The target was a bacterial type II toxin-antitoxin system RelE/ParE family toxin.

Target sequence: MSYFFADAARVEHLEHVAYYEEQRPGLGARYLAAFDVAMAKVCESPERYRVEHAPGIRRFRIPGFPYNILYRLAETEIEVLAVAPHRRRPGYWLGRI

Starting minibinder sequence: QRRRRRLSRKERRRLRRYEKIARKIRRAIFAIRYLIKEVERERQRGGSPERRRRSRRQFERLFRKYLKEFAELLEEFRELVEEDLQ

Backbone model:
Amino acid sequence: MSYFFADAARVEHLEHVAYYEEQRPGLGARYLAAFDVAMAKVCESPERYRVEHAPGIRRFRIPGFPYNILYRLAETEIEVLAVAPHRRRPGYWLGRI
Amino acid sequence: QRRRRRLSRKERRRLRRYEKIARKIRRAIFAIRYLIKEVERERQRGGSPERRRRSRRQFERLFRKYLKEFAELLEEFRELVEEDLQ
């Protein structure tokens, strides 16, 4: 199954990539690799993980980084609604639905 | 790497300003290179015409954001060099 980003989710994902690379050369690449591992698991079994918010919004943690992927099934694809830092207010992304 | 002579407090402060610009350039280049890879992945993946149009708008918007950041960094660099070569 494939995935796509909501507009705001793509913006914040790229901001995280840039943030980590600014901290240390190569750290952006490690973040991206972890994101890819997380998304591969989500795309393999998208309904395996419990619903965190109605309607049908699920959460999956990026291994080794303090971020959660918030996603939902949109027809035959997965929509990434947010790449949410653990420190942000829960549900800050609800306006993107 | 660098010479071993001691730098004044003023010289160290100026050098840190240039180094900060360099770090911001590095992260911006990395982000743009990743964005280019994402464009290629989207091209190969296909998807509906609607999805592809949305992705194109997302990529264009993000690319313009980083071009603006480069322009701002260039101006900051010019100001620093102007101060140093007066």

All structures and binding effects were computed predictions, not measurements.

With p.Leu62Gln made in the starting binder, predicted binding went down sharply. Leu62, on the binder's second helix, had rested against target Arg10, Val11 and Leu14, whereas glutamine reached only Val11 and Leu14. In these surroundings, a polar amide may have been a poor replacement for leucine's hydrocarbon. The starting design remained the current lead.

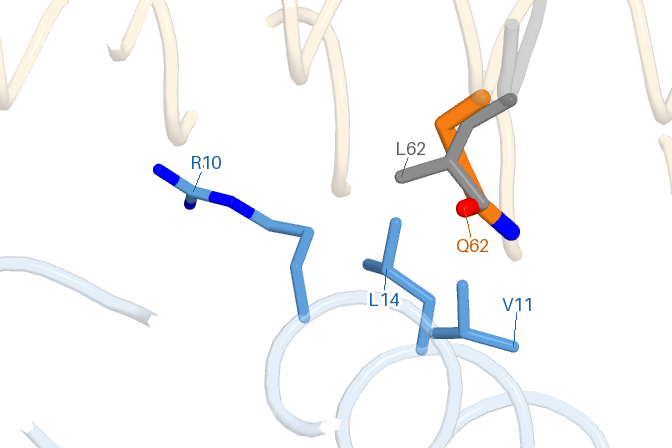
Close-up of p.Leu62Gln, with the old side chain in gray, the new one in orange, and target Arg10, Val11 and Leu14 in blue. Dashes in these pictures mark polar contacts in a single prediction; the text follows the consensus of the predictions, so the two can differ.

The next variant carried p.Tyr34Glu, and the predicted verdict was a large loss. Tyr34, on the binder's first helix, had hydrogen-bonded to target His13 and lain against His13, Leu14 and Leu32. The variant could not be placed reliably on the target, so its contacts were unknown. A charged carboxylate probably could not stand in for an aromatic ring on this largely nonpolar patch.

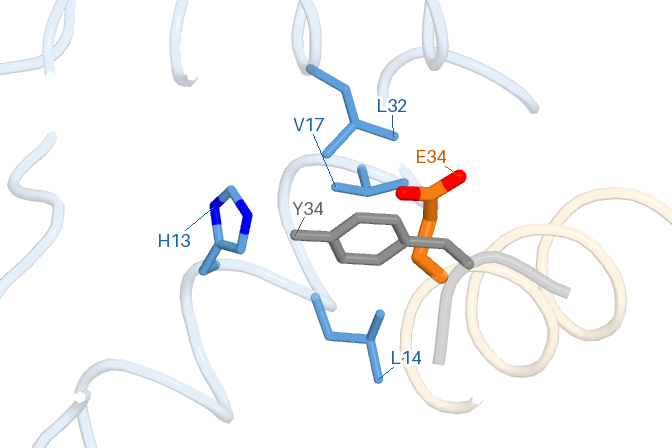
The p.Tyr34Glu variant laid onto the earlier design's pose, with target His13, Leu14, Val17 and Leu32.

Applied to the binder's first helix, p.Arg27Ala yielded a tighter predicted binder. Arginine had lain along target Ala18, Glu21 and Glu22, forming a salt bridge with Glu22. Alanine touched the same residues, while binder Lys24 took over the salt bridge. A methyl group apparently sufficed here when a neighbor could supply the charge. This variant became the current lead.

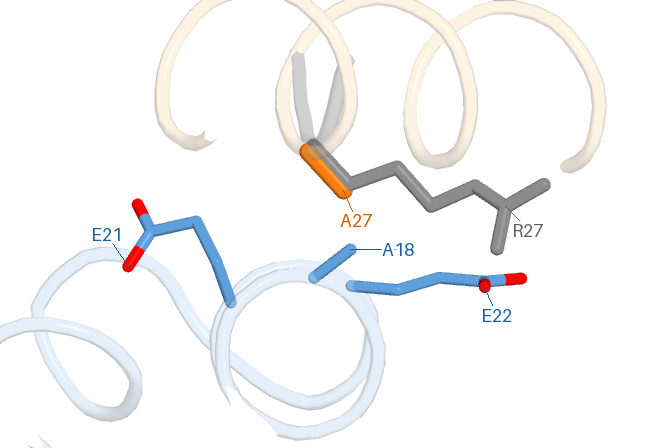
The p.Arg27Ala substitution beside target Ala18, Glu21 and Glu22.

Relative to the current lead, p.Ala27Gly was predicted to bind about the same. Without the methyl group, the position only grazed target Ala18, Glu21 and Glu22. New contacts may have compensated: binder Ala31 met target Ala18, binder Tyr34 met target Val17, and binder Tyr66 hydrogen-bonded to the backbone of target Leu14. Alanine was kept.

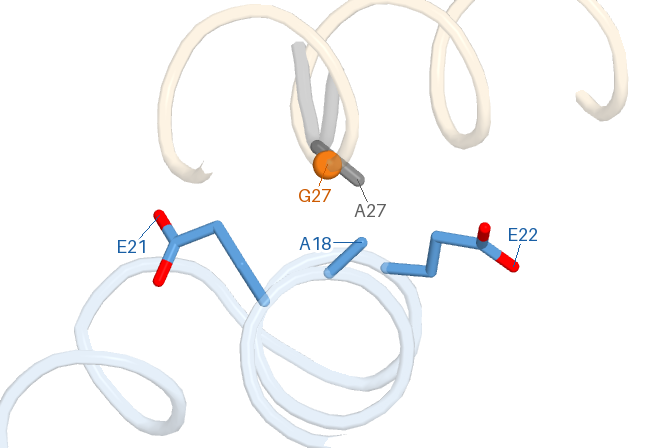
The p.Ala27Gly substitution beside target Ala18, Glu21 and Glu22.

Following p.Ala31Val, p.Glu50Gly and p.Arg51Gln, the binder was expected to bind more tightly. On its first helix, Ala31 had touched only target Leu14, whereas valine also reached Val17 and Ala18. On its second helix, position 50 had no lasting contact before or after, and Gln51 gave up arginine's contact with target Phe4 and salt bridge to Glu77. Arg45, in the binder's loop, now lay against both of those residues. Fuller nonpolar packing by valine was a plausible cause, though it was not tested alone. All three substitutions were carried forward.

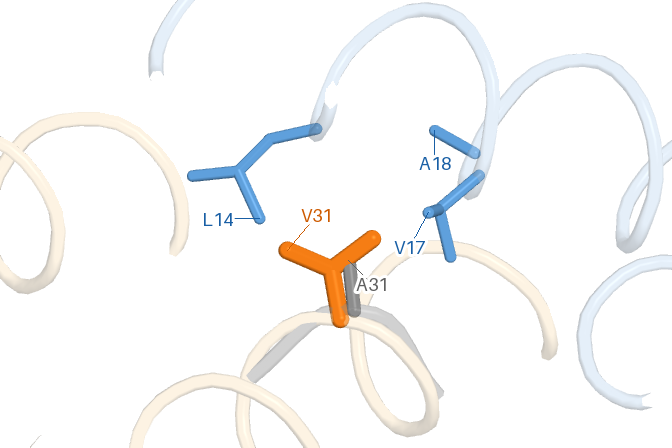
The p.Ala31Val substitution with target Leu14, Val17 and Ala18.

When p.Tyr34Arg, p.Glu38Lys, p.Glu42Gln and p.Arg45Tyr were introduced into the current lead, predicted binding declined steeply. Binder Glu38 and Glu42 had formed salt bridges with target Arg10, and these charges were now reversed and neutralized, respectively. Also gone were the ring beside target His13 and the arginine paired with target Glu77. No dependable bound structure emerged, so repulsion from target Arg10 was only one possible explanation. The variant was discarded.

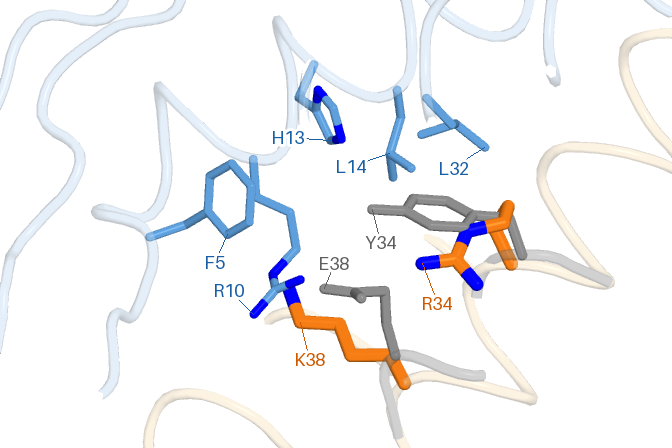
The p.Tyr34Arg and p.Glu38Lys substitutions laid onto the earlier design's pose, with target Phe5, Arg10, His13, Leu14 and Leu32.

Making p.Ala27Lys, p.Arg41Pro and p.Tyr66Ser sent computed binding far down. Lysine kept alanine's contacts with target Ala18 and Glu22 but not Glu21, and binder Lys24 lost its salt bridge. Proline removed a hydrogen bond to the backbone of target Tyr3 and, lacking an amide hydrogen, may have disturbed the binder's first helix. Serine fell short of target Leu14, which tyrosine had reached. None of these was kept.

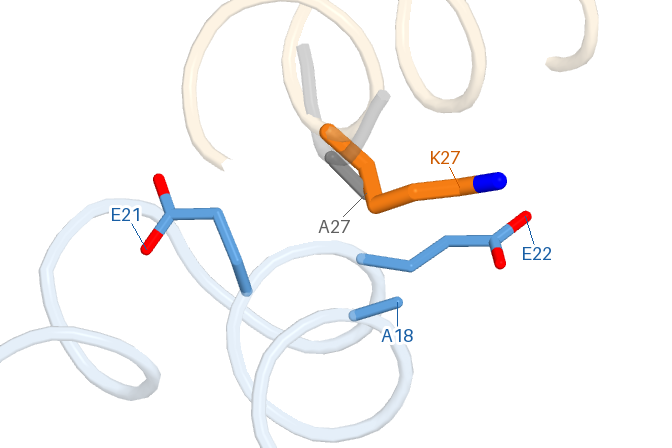
The p.Ala27Lys substitution near target Ala18, Glu21 and Glu22.

For p.Phe30Ile, p.Phe59Tyr and p.Leu62Phe together, the predicted verdict was a loss. Phe30, on the binder's first helix, had spanned target Val17, Glu21, Gly28, Ala29 and Leu32, but isoleucine reached only Glu21. Binder Tyr59 added a hydrogen bond to target Arg10, and binder Phe62 added contact with target Val11. These additions seemed too little to repay the loss of a broad, flat ring and of binder Glu42's salt bridge.

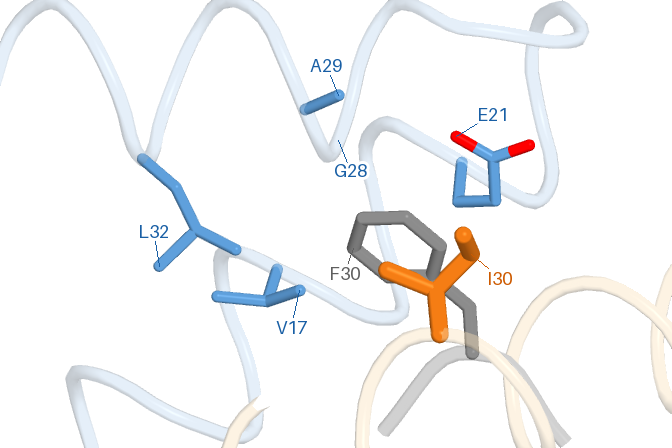
The p.Phe30Ile substitution with target Val17, Glu21, Gly28, Ala29 and Leu32.

Applied together, p.Arg26Gln, p.Val31Ala, p.Gln58Lys and p.Tyr66His yielded a much looser predicted binder. Binder Arg26 had formed a salt bridge with target Glu21, hydrogen-bonded to the backbone of Glu21 and Glu22, and touched Pro25. Glutamine engaged only Glu21, without the charge. Binder Ala31 scarcely reached valine's nonpolar patch, and binder His66 lost hold of target Leu14. Binder Lys58 traded hydrogen bonds to target Asp7 and Arg10 for a salt bridge to Asp7, which apparently could not offset the rest.

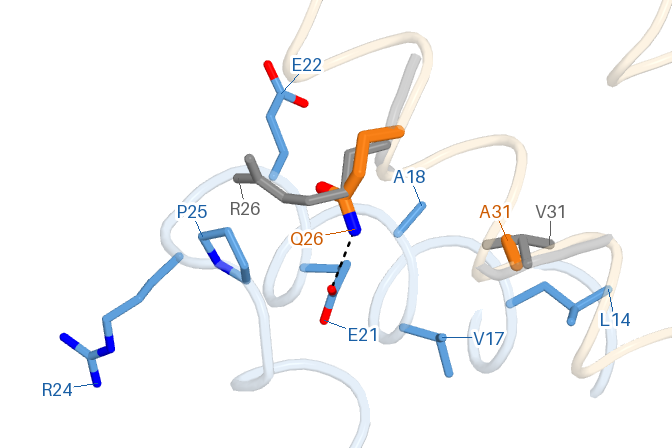
The p.Arg26Gln and p.Val31Ala substitutions with target Leu14, Val17, Ala18, Glu21, Glu22 and Pro25.

Compared with the current lead, a variant with p.Phe30Leu, p.Arg45Ser, p.Arg57Ala and p.Gln58Ser was predicted to bind about equally well. Leucine held target Val17, Glu21 and Gly28, more of the ring's footprint than isoleucine had managed, which perhaps explained its tolerance. Binder Ser45 lost the salt bridge to target Glu77, binder Ser58 still hydrogen-bonded to target Asp7, and position 57 had no stable contact either way. The current lead was retained.

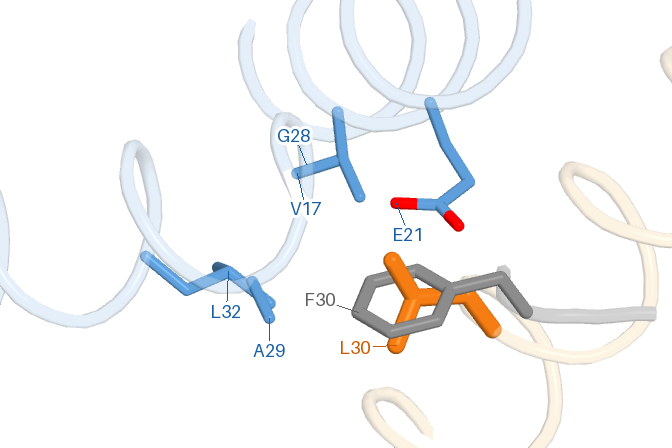
The p.Phe30Leu substitution with target Val17, Glu21, Gly28, Ala29 and Leu32.

After p.Arg26Asn, p.Phe30Tyr and p.Glu42Met, the binder was expected to bind less tightly. Tyrosine preserved phenylalanine's contacts and added a hydrogen bond to the backbone of target Ala29. However, binder Asn26 and Met42 made no lasting contacts, forfeiting salt bridges to target Glu21 and Arg10, respectively. Those losses looked more likely to be responsible than the added hydroxyl.

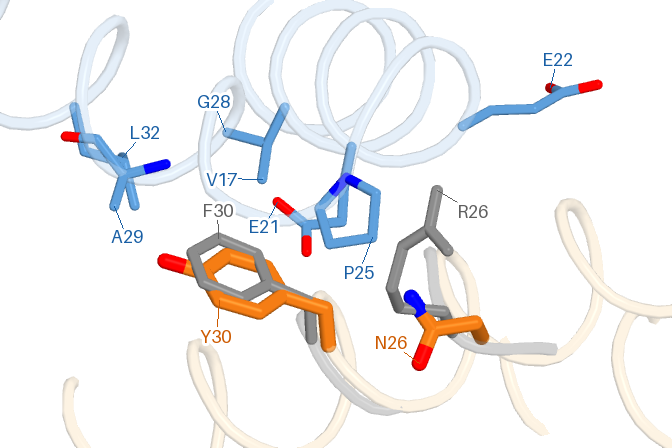
The p.Phe30Tyr and p.Arg26Asn substitutions with target Val17, Glu21, Glu22, Pro25, Ala29 and Leu32.

When p.Arg23Ala, p.Ala27His and p.Tyr34Met entered the current lead, modelled binding declined greatly. The binder shifted on the target. Its His27 met target Glu15 instead of alanine's former partners, and its Met34 kept target Leu14 but lost His13 and Leu32. Binder Arg23 had only brushed target Glu22, so added bulk at position 27 and the missing ring at position 34 were the likelier causes.

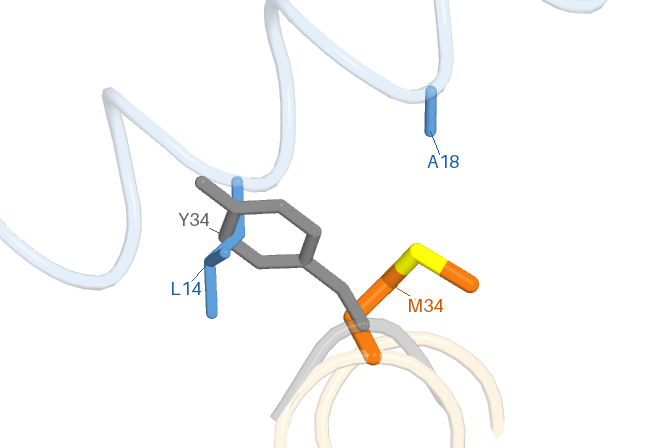
The p.Tyr34Met substitution with target Leu14 and Ala18, the old binder laid onto the new pose.

With p.Tyr34Leu, p.Leu35Ile and p.Phe59Trp in place, predicted binding went down. Binder Leu34 touched target Val17 and Leu32 but lost His13 and Leu14. Binder positions 35 and 59 kept their respective target partners, Leu14 and Arg10. The binder again moved, and its Glu38 lost the salt bridge to target Arg10. This suggested that nonpolar character alone could not replace tyrosine's shape and hydrogen bond.

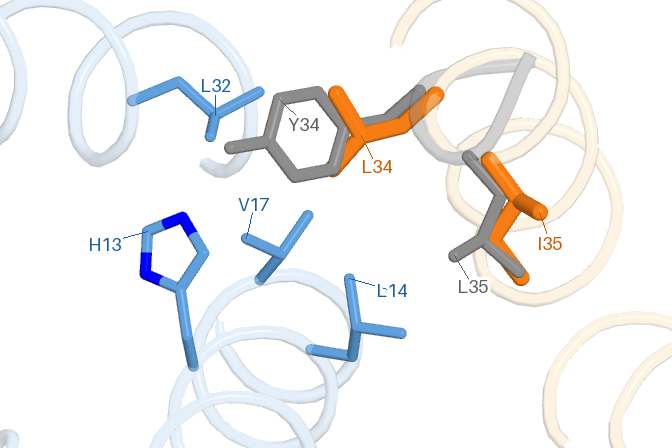
The p.Tyr34Leu and p.Leu35Ile substitutions with target His13, Leu14, Val17 and Leu32.

Next came p.Val31Ser, p.Glu38Val and p.Arg45Asp, and the computed verdict was a heavy loss. Small, polar serine hardly met target Leu14, Val17 and Ala18. Binder Val38 could not form a salt bridge with target Arg10, and binder Asp45 lost arginine's contacts, possibly repelled by target Glu77. Packing and charge pairing suffered together, so their shares could not be separated.

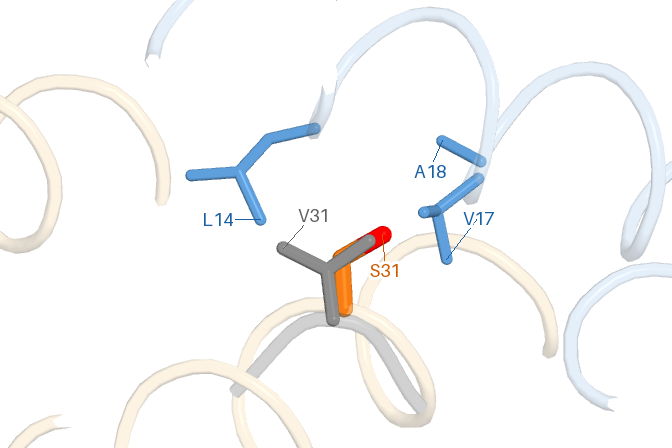
The p.Val31Ser substitution with target Leu14, Val17 and Ala18.

Applied to the current lead, p.Arg43Lys, p.Gln58Ser, p.Phe59Ile and p.Leu62Gln yielded a tighter predicted binder. Position 43 had no persistent contact in either form. Binder Ser58 hydrogen-bonded to target Asp7 and Arg10, while binder Ile59 and Gln62 preserved their predecessors' contacts with target Arg10 and, for Gln62, Leu14. Target Arg10 gained a hydrogen bond from binder Ser55 and lost its salt bridge to binder Glu42.

Alone in the starting design, p.Leu62Gln had been very costly and had lost contact with target Arg10. Here, smaller neighbors may have let that arginine settle differently, a reminder that a substitution's effect can depend on its surroundings. All four substitutions joined the current lead.

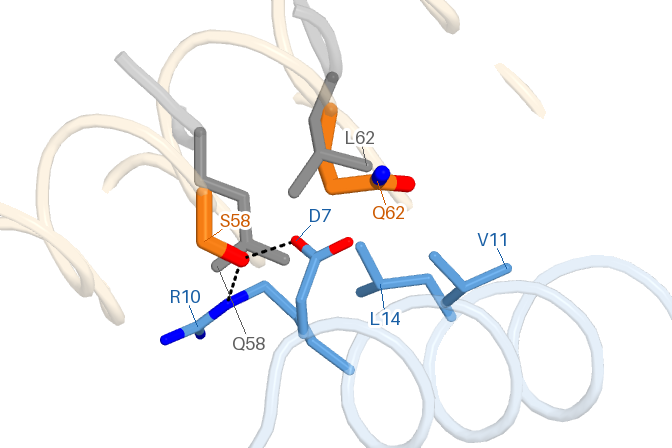
The p.Gln58Ser and p.Leu62Gln substitutions with target Asp7, Arg10, Val11 and Leu14.

Relative to this new lead, a variant with p.Arg26Tyr, p.Tyr34Ala, p.Arg61Phe and p.Gln62Glu was predicted to bind worse. Binder Tyr26 only skimmed target Glu21, binder Ala34 left tyrosine's patch almost untouched, and binder Phe61 lost arginine's salt bridge to target Asp7. Binder Glu62 retained glutamine's contacts, so the other three substitutions offered the readier explanation.

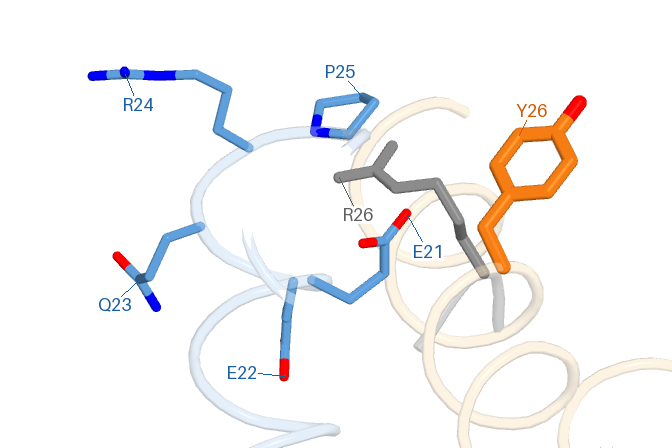
The p.Arg26Tyr substitution near target Glu21, Glu22, Gln23, Arg24 and Pro25.

Following p.Tyr66Trp, the binder was expected to bind about as tightly as the current lead. The larger ring kept contact with target Leu14 and extended to Ala18, but the extra reach brought no evident benefit. Either aromatic side chain seemed adequate, and tyrosine was kept.

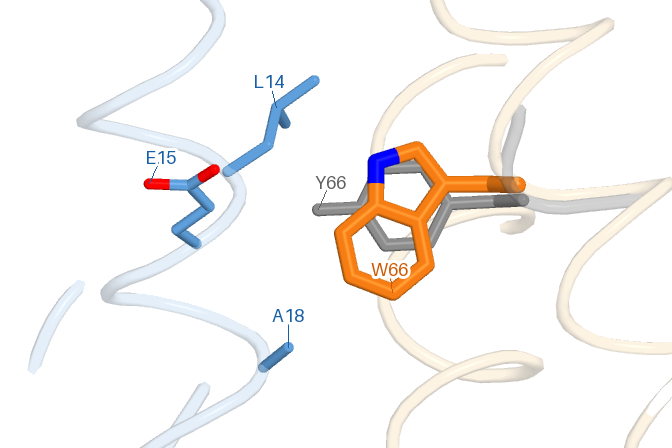
The p.Tyr66Trp substitution with target Leu14, Glu15 and Ala18.

When p.Ala27Leu, p.Phe30Tyr, p.Ser55Gly and p.Arg61Ser were introduced, predicted binding declined sharply. Binder Leu27 lost target Ala18. Binder Tyr30 hydrogen-bonded to the backbone of target Ala29 but no longer nestled against Gly28, Ala29 and Leu32. Since tyrosine had kept those contacts when position 27 was alanine, the bulkier leucine may have displaced it. Binder Gly55 and Ser61 also gave up the hydrogen bond to target Arg10 and the salt bridge to target Asp7, respectively. The variant was set aside.

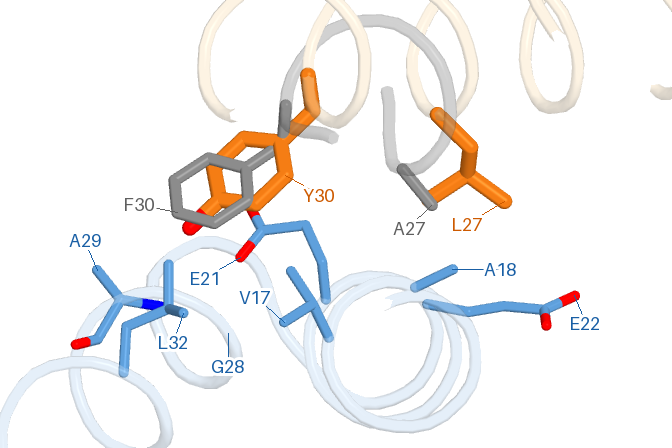
The p.Phe30Tyr and p.Ala27Leu substitutions with target Val17, Ala18, Glu21, Glu22, Gly28, Ala29 and Leu32.

The best design overall carried p.Arg27Ala, p.Ala31Val, p.Arg43Lys, p.Glu50Gly, p.Arg51Gln, p.Gln58Ser, p.Phe59Ile and p.Leu62Gln. It was predicted to bind far better than the starting design, and its interface was modelled with confidence.

Final sequence: QRRRRRLSRKERRRLRRYEKIARKIRAAIFVIRYLIKEVEREKQRGGSPGQRRRSRRSIERQFRKYLKEFAELLEEFRELVEEDLQ

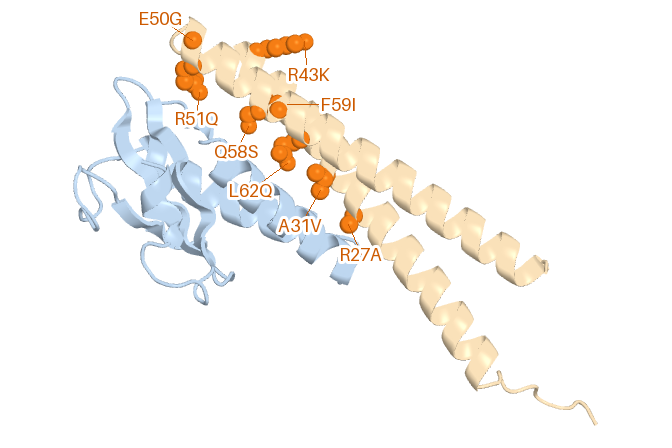
The whole final complex, with the target in pale blue, the binder in pale orange, and side chains that differ from the start as orange spheres.

Taken together, the predictions favored a binder that covered the nonpolar surface around target Leu14, Val17, Ala18 and Leu32. The clearest preference was for tyrosine at binder position 34, hydrogen-bonded to target His13: every variant that replaced it fared worse, although only glutamate was tested alone. Around it, the favored binder had a small residue at 27, phenylalanine at 30 (leucine was tolerated in one combination), valine at 31, and tyrosine or tryptophan at 66.

Beyond that patch, the predictions favored complementary polar groups, mostly on the evidence of combined substitutions. Binder Lys24 and Arg26 paired with target Glu22 and Glu21, and binder Arg61 with target Asp7. Target Arg10 was met by an acid at binder position 38 and serines at 55 and 58, alongside binder Ile59 and Gln62. The salt bridge from binder Arg45 to target Glu77 appeared more dispensable.

The predictions argued against bulky residues at binder position 27, isoleucine at 30, smaller side chains at 31 or 66, proline at 41, and removing the charge at 26 or 38. They favored glutamine at 62 only in the company of other substitutions, which included smaller neighbors at 58 and 59.